# Fitting a minibinder to a charged helical surface

Burying a charged side chain costs it its water, so a binder has to offer a partner in return or leave it room. That is the problem at this site on a nucleotidyltransferase substrate binding protein of the HI0074 family, from Prevotellaceae. Arginines, lysines and glutamates sit among nonpolar groups on its helices, with loops on either side.

The target sequence: MTNDSVEPRWHQRLATFRKALARLGEVVELHRTRPLTALEKDGMVQRFEYTQELAWKVLKNYLEYQGEIRLGGSRDTIRQAFAMGIIANTDPWFDMLESRNETSHVYDEDTEEDVIDKIMVTFYPILCELQQSLTDLENKD

The starting design, a 69-residue minibinder that meets the site with two helices: QSIENLINQVKLLFEDFEEALKNLIEAASDEGSDEESQRRAIRFYLILAVFNLESIVEVLQEIKEKAEQ

Backbone model:
Amino acid sequence: MTNDSVEPRWHQRLATFRKALARLGEVVELHRTRPLTALEKDGMVQRFEYTQELAWKVLKNYLEYQGEIRLGGSRDTIRQAFAMGIIANTDPWFDMLESRNETSHVYDEDTEEDVIDKIMVTFYPILCELQQSLTDLENKD
Amino acid sequence: QSIENLINQVKLLFEDFEEALKNLIEAASDEGSDEESQRRAIRFYLILAVFNLESIVEVLQEIKEKAEQ
Repeated sequence: MTNDSVEPRWHQRLATFRKALARLGEVVELHRTRPLTALEKDGMVQRFEYTQELAWKVLKNYLEYQGEIRLGGSRDTIRQAFAMGIIANTDPWFDMLESRNETSHVYDEDTEEDVIDKIMVTFYPILCELQQSLTDLENKD
Repeated sequence: QSIENLINQVKLLFEDFEEALKNLIEAASDEGSDEESQRRAIRFYLILAVFNLESIVEVLQEIKEKAEQ
């Protein structure tokens, strides 16, 4: 007799998020060892963008699974995740959201360098914290 | 790790792929954006769609391996 229960949507989304975060982590680690080429910088930003999208989706799936319905948007989701203890601090999450939405010139060299610096110092670490927090929740029964 | 859960994971990945394609079509149809902004949005949703397809292939390989055991 197998222990096969149908996994909730947020477990499945967490698996996808892990893959995306691992791919971003490869470029983060590369950056720690040597300067990135222009192509590698584009790759880091692109991996960050879809990893952030998946983080949003997994948070939404988890909150829906917990009965939180009618989330008003990204800011409401961040506040709810903080209130539930899933994330430790809302400020870097608000900064990450603003970096995605308000940098109309993400692809110019100066804006790209700013985003890369924020990924290295702030955004990648909080994405890793989210992955760990959700993994801990997945393991609790 | 059951085959049923892996199939459900493929279904979710396909939903995300379909959403990426919808957003790609919407970006391509947006006559109000400048050409460079439009191109960047199209590229982003295409890359996201490809990521979901790659993930589907990986899960299908897991299903094949499990069925061969």

All structures and outcomes here come from computation, so a gain or loss in binding is a prediction and never a measurement. Each mutant is built on the current lead, the best design so far, and compared with it.

1. The binder's Q9, on helix 1, only grazes the target's Q12, A15 and T16. Will Q9Y let the binder engage the target more strongly? Yes, the prediction is for stronger binding. The tyrosine rests against Q12 and A15 and hydrogen bonds to T16, including its backbone, though the binder's L13 loses touch with T16. A broad ring tipped with a hydroxyl probably suits this partly polar patch. Q9Y becomes the current lead.

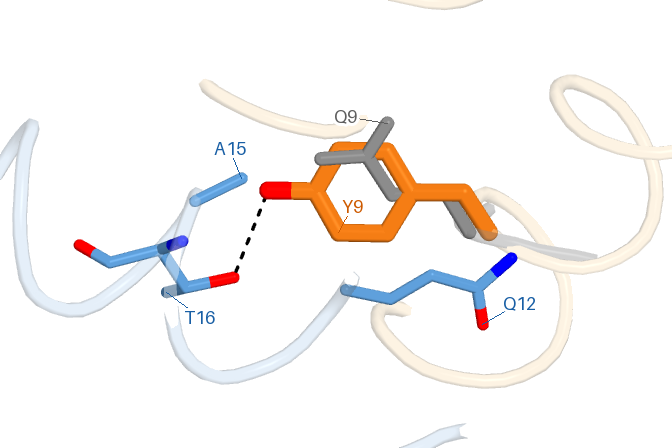
Q9Y beside the target's Q12, A15 and T16, with the old side chain in gray, the new one in orange and target residues in blue. In every panel, a dashed line is a polar contact in that particular model; only those that persist from model to model count as bonds in the text.

2. On helix 2, the binder's S55 hydrogen bonds to the target's K19. Does S55V reduce affinity? No, it raises the predicted affinity. Valine gives up the hydrogen bond and lies against K19, while the binder's Q1 gains a hydrogen bond to the target's E7. Lysine has a long hydrocarbon stem, and covering it may be worth more than an exposed polar contact. The current lead now carries Q9Y/S55V.

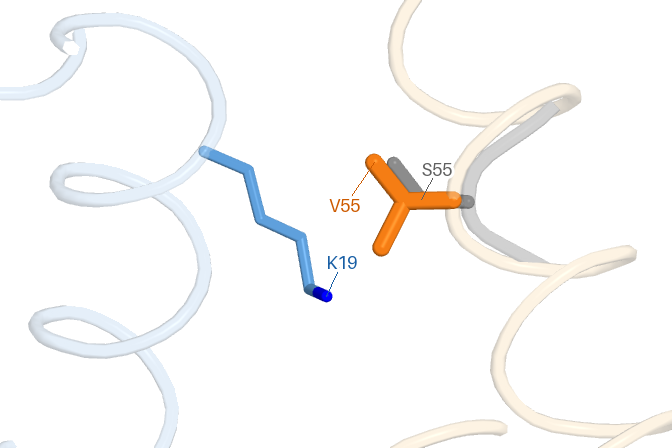
S55V next to the target's K19.

3. The binder's E54, also on helix 2, forms a salt bridge with the target's R23. Should we expect E54Q to boost binding? No, expect essentially no change. Glutamine still hydrogen bonds to R23, so a neutral partner seems to suffice, perhaps because the binder's E58 also offers that arginine a negative charge. The current lead keeps E54.

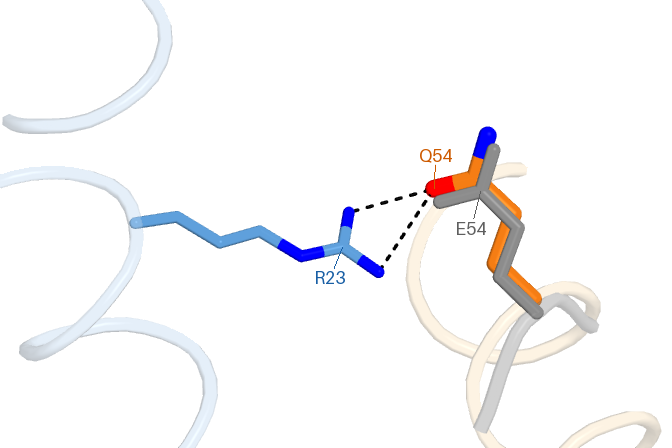
E54Q and the target's R23.

4. At the binder's N-terminus, Q1 hydrogen bonds to E7 in a target loop. Keep or toss Q1M? Either, as predicted binding is about the same. Methionine merely brushes E7, and a backbone hydrogen bond between the binder's N5 and the target's Q12 also disappears. Such exposed bonds compete with water and probably add little. Q1 stays.

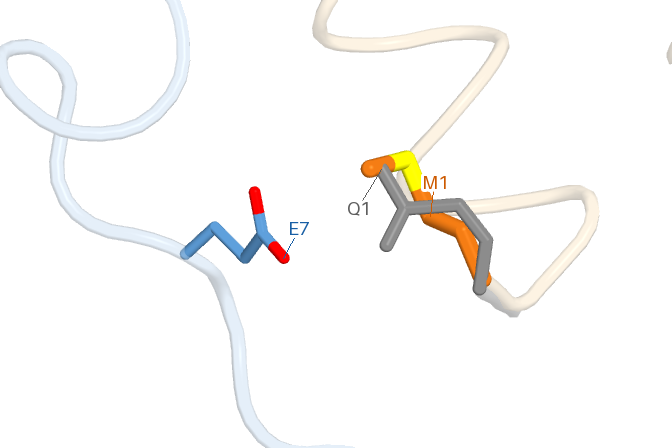
Q1M near the target's E7.

5. The binder's E36, on helix 2, makes only glancing contact with the target's Y107. Is E36D positive, negative or null for affinity? Null, most likely. The shorter aspartate skims the target's V106 instead, and the bond from Q1 to E7 drops out. Neither acid engages this loop much, which may be why the current lead is unchanged.

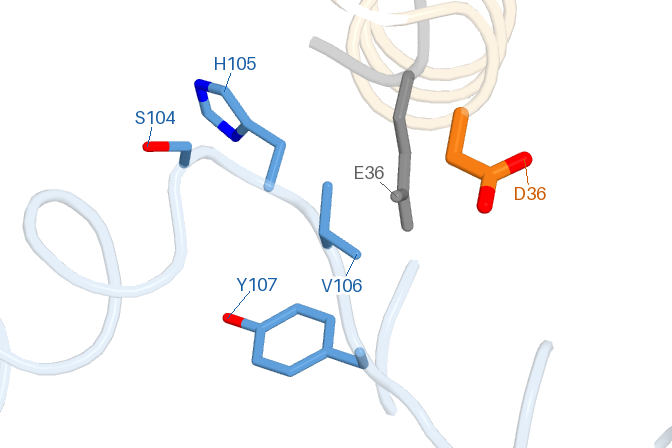
E36D beside the target loop from S104 to Y107.

6. The binder's N5, on helix 1, has hydrogen bonds involving backbone with the target's E7 and Q12. How does N5Y stack up against the current lead? Roughly level in predicted binding. Tyrosine leans on both residues and keeps the Q12 bond, but the hydrogen bonds to E7 from positions 1 and 5 are gone. The added surface brings no evident benefit, and N5 stays.

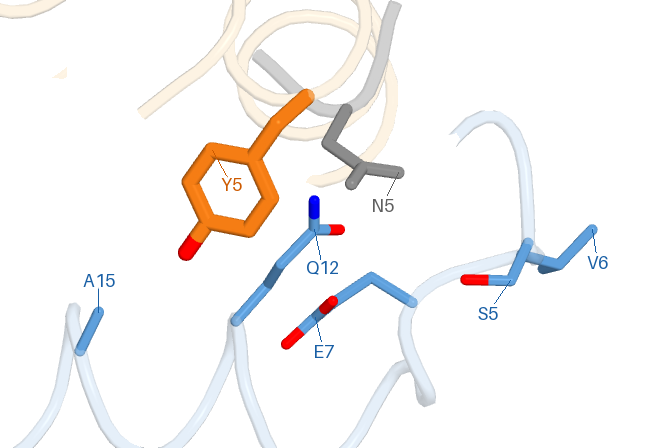
N5Y with the target's S5, V6, E7, Q12 and A15.

7. Further along helix 1, the binder's D16 forms a salt bridge with the target's R13. Will D16Q make the binder hold on more strongly? No, the modelled binding is weaker. Glutamine hydrogen bonds to R13 without balancing its charge, and the hydrogen bonds from the binder's Q1 and N5 are lost. Charge seems to matter more here than at position 54, although this change also lengthens the side chain. D16 is retained.

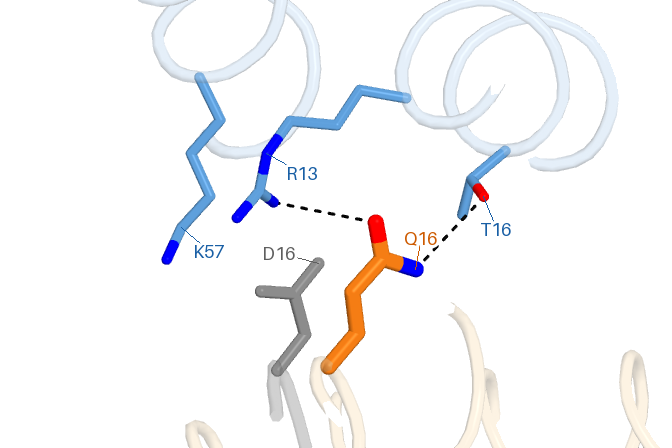
D16Q among the target's R13, T16 and K57.

8. The binder's F51, on helix 2, nestles among the target's T16, K19, A20, R23, Y50 and L54. Does F51I reduce affinity? Yes, predicted affinity falls sharply. Isoleucine still meets T16, K19 and A20 but misses R23, Y50 and L54, and contacts along binder helix 1 rearrange. Being nonpolar is apparently not enough, and filling this pocket seems to take the reach and flat face of the ring. F51 stays.

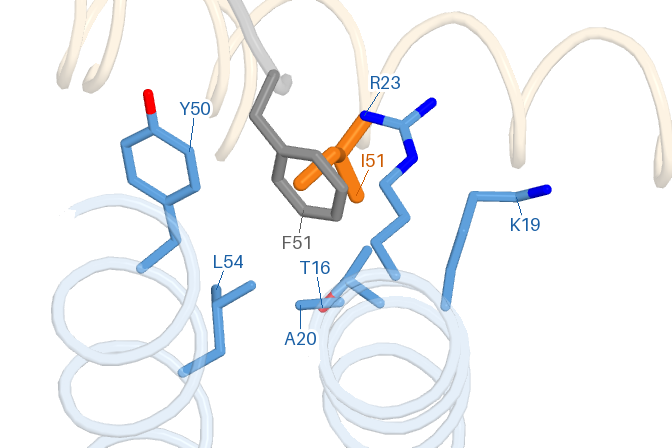
F51I amid the target's T16, K19, A20, R23, Y50 and L54.

9. Back at the binder's position 36, glutamate hardly reaches the target's Y107. Should we expect a boost from E36W? No, expect about the same binding. Tryptophan does settle against Y107, but a contact at the rim of the site may be too exposed to pay off. It is not carried forward.

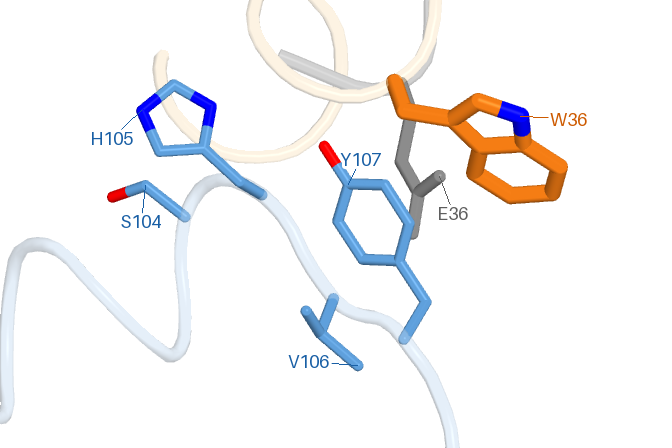
E36W alongside the target's S104, H105, V106 and Y107.

10. The binder's F51 spans the pocket from the target's T16 and A20 across to Y50 and L54. Keep or toss F51K? Toss it, because predicted binding is far worse. Of those pocket contacts, lysine keeps only Y50, and the whole binder shifts, loosening Y9's hold on the target's A15 and T16. As with isoleucine, the missing ring is the likely cause, and a positive charge near the target's K19 and R23 may add to the trouble.

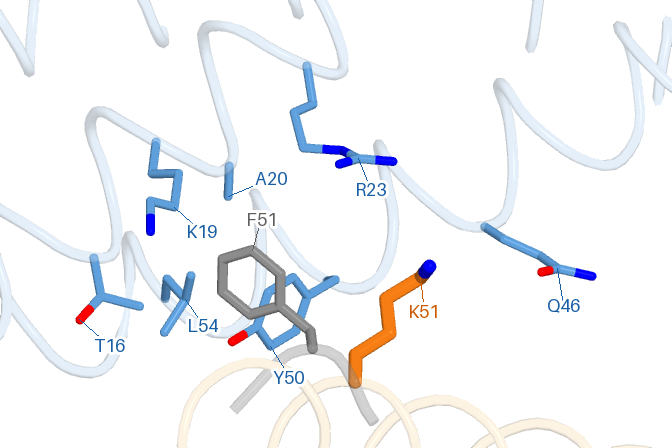
F51K with the target's T16, K19, A20, R23, Q46, Y50 and L54.

11. The binder's Y9 covers the target's Q12 and A15 and hydrogen bonds to T16. Is Y9S positive, negative or null for affinity? Negative, most likely. Serine scarcely reaches Q12, and new contacts elsewhere, including a salt bridge from the binder's E62 to the target's K19, do not make up the loss. With glutamine also behind tyrosine, polarity alone seems insufficient here. Y9 remains.

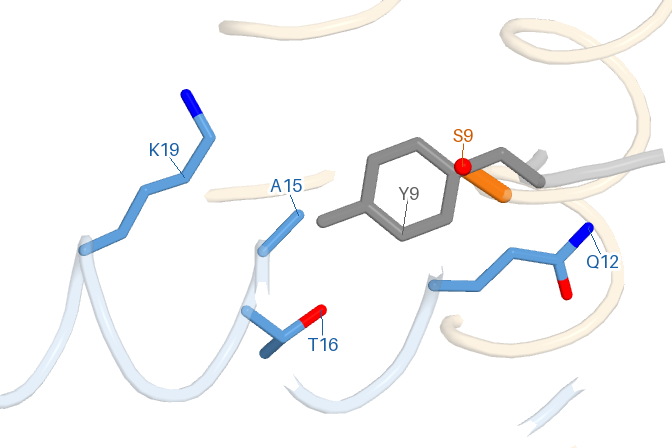
Y9S near the target's Q12, A15, T16 and K19.

12. The binder's E36 holds a negative charge just at the edge of the target's Y107. How does E36R compare with the current lead? About level, by prediction. Arginine lies against Y107, and N5's bond to Q12 drops out. Acidic, aromatic and basic side chains all fare alike, suggesting that position 36 contributes little. E36 stays.

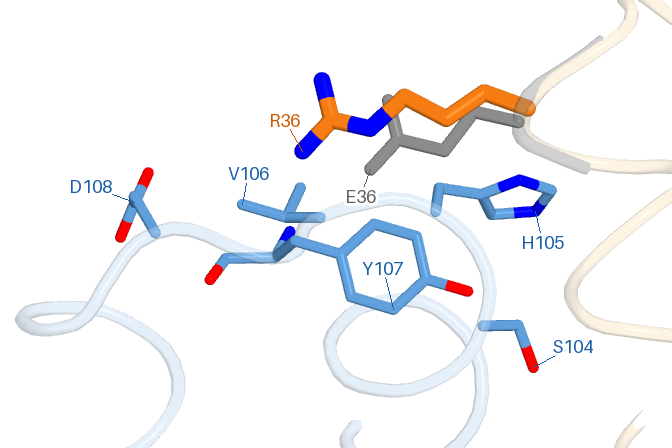
E36R beside the target loop from S104 to D108.

13. The binder's N5 makes polar links to the target's E7 and Q12. Will N5L strengthen the binder's grip? No, it is predicted to bind about as strongly. Leucine loses both links and touches the target's S5 instead, and Q1 lets go of E7. Together with N5Y, this suggests that the start of helix 1 is tolerant. The current lead stands.

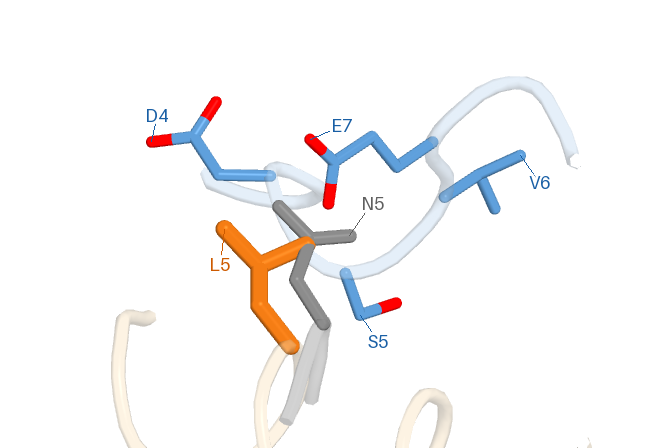
N5L by the target's D4, S5, V6 and E7.

14. On helix 2, the binder's F44 rests against the target's E49, Y50 and E53. Does F44R reduce affinity? No, predicted affinity stays about where it is. Arginine forms a salt bridge with E53, and the binder's R43 gains one with E49. However, the new charge sits close to the target's R100, and the hydrogen bonds from Q1 and N5 are lost. Gains and losses may cancel, and F44 stays.

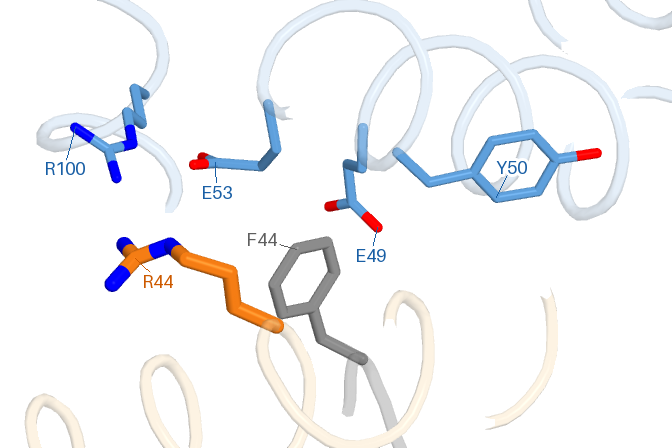
F44R among the target's E49, Y50, E53 and R100.

15. The binder's F17, on helix 1, has no lasting contact with the target, while I47, on helix 2, touches the target's Q46 and Y50. Should we expect F17L/I47S to boost binding? Yes, a boost is likely. L17 also stays off the target, S47 keeps only Q46, and the binder's L48 now meets Y50. The smaller side chains might let the helices settle differently, but the contacts do not clearly explain the gain, and neither change can be credited alone. Both join the current lead.

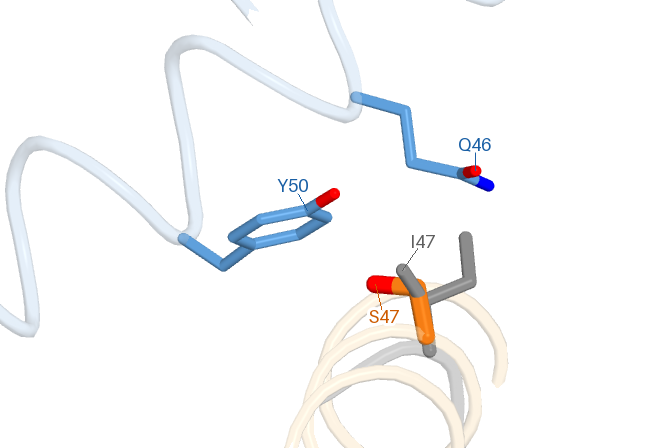
I47S with the target's Q46 and Y50.

16. The binder's S37, on helix 2, lightly brushes the target's T103 and H105. Keep or toss S37T? Either, since modelled binding is essentially unaffected. Threonine makes no persistent contact with the target, and there was probably little to lose. S37 stays.

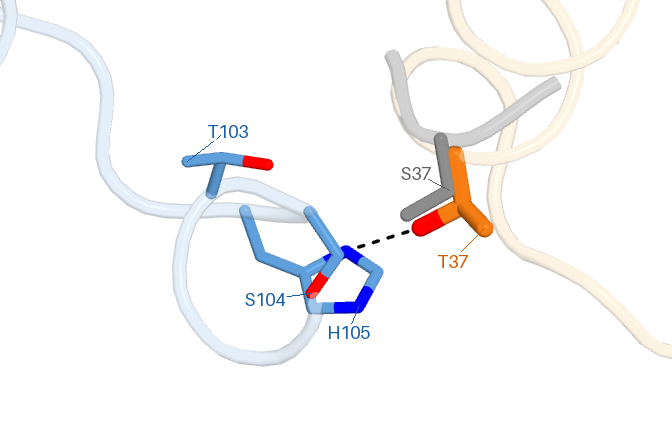
S37T near the target's T103, S104 and H105.

The best design overall is mutant 15, which carries Q9Y/F17L/I47S/S55V. Its interface is modelled with confidence, and its predicted binding is far better than that of the starting design.

Its sequence: QSIENLINYVKLLFEDLEEALKNLIEAASDEGSDEESQRRAIRFYLSLAVFNLEVIVEVLQEIKEKAEQ

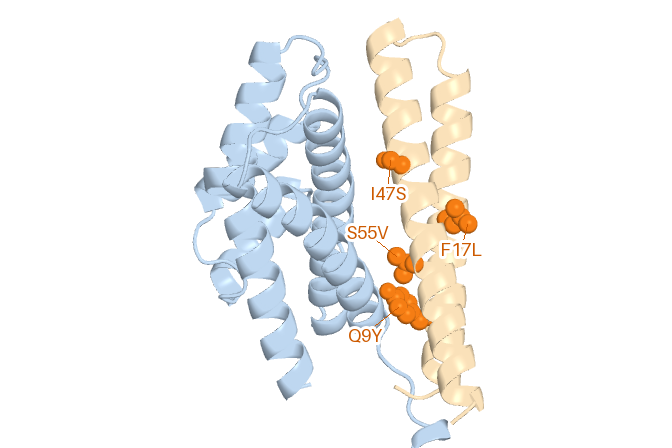
The final complex, with the target in pale blue, the binder in pale orange and the side chains that differ from the start as orange spheres.

So what does this target want? The predictions favor, above all, phenylalanine at binder position 51, filling the pocket between the target's T16, K19, A20, R23, Y50 and L54. They also favor tyrosine at 9, which combines a ring with hydrogen bonds to T16, a small nonpolar valine at 55 against K19, and aspartate at 16 opposite R13. Leucine at 17 and serine at 47 are favored as a pair.

Around these, the binder's E15, E19 and E58 pair with the target's R9, K57 and K19/R23, while L12, R40 and L48 add contact surface, though none of these is changed here to test its worth. Binder positions 1, 5, 36, 37, 44 and 54 accept the alternatives tried with little predicted effect. The predictions argue against replacing the ring at 51 with a branched or positive side chain, shrinking position 9, or trading the acid at 16 for a neutral amide.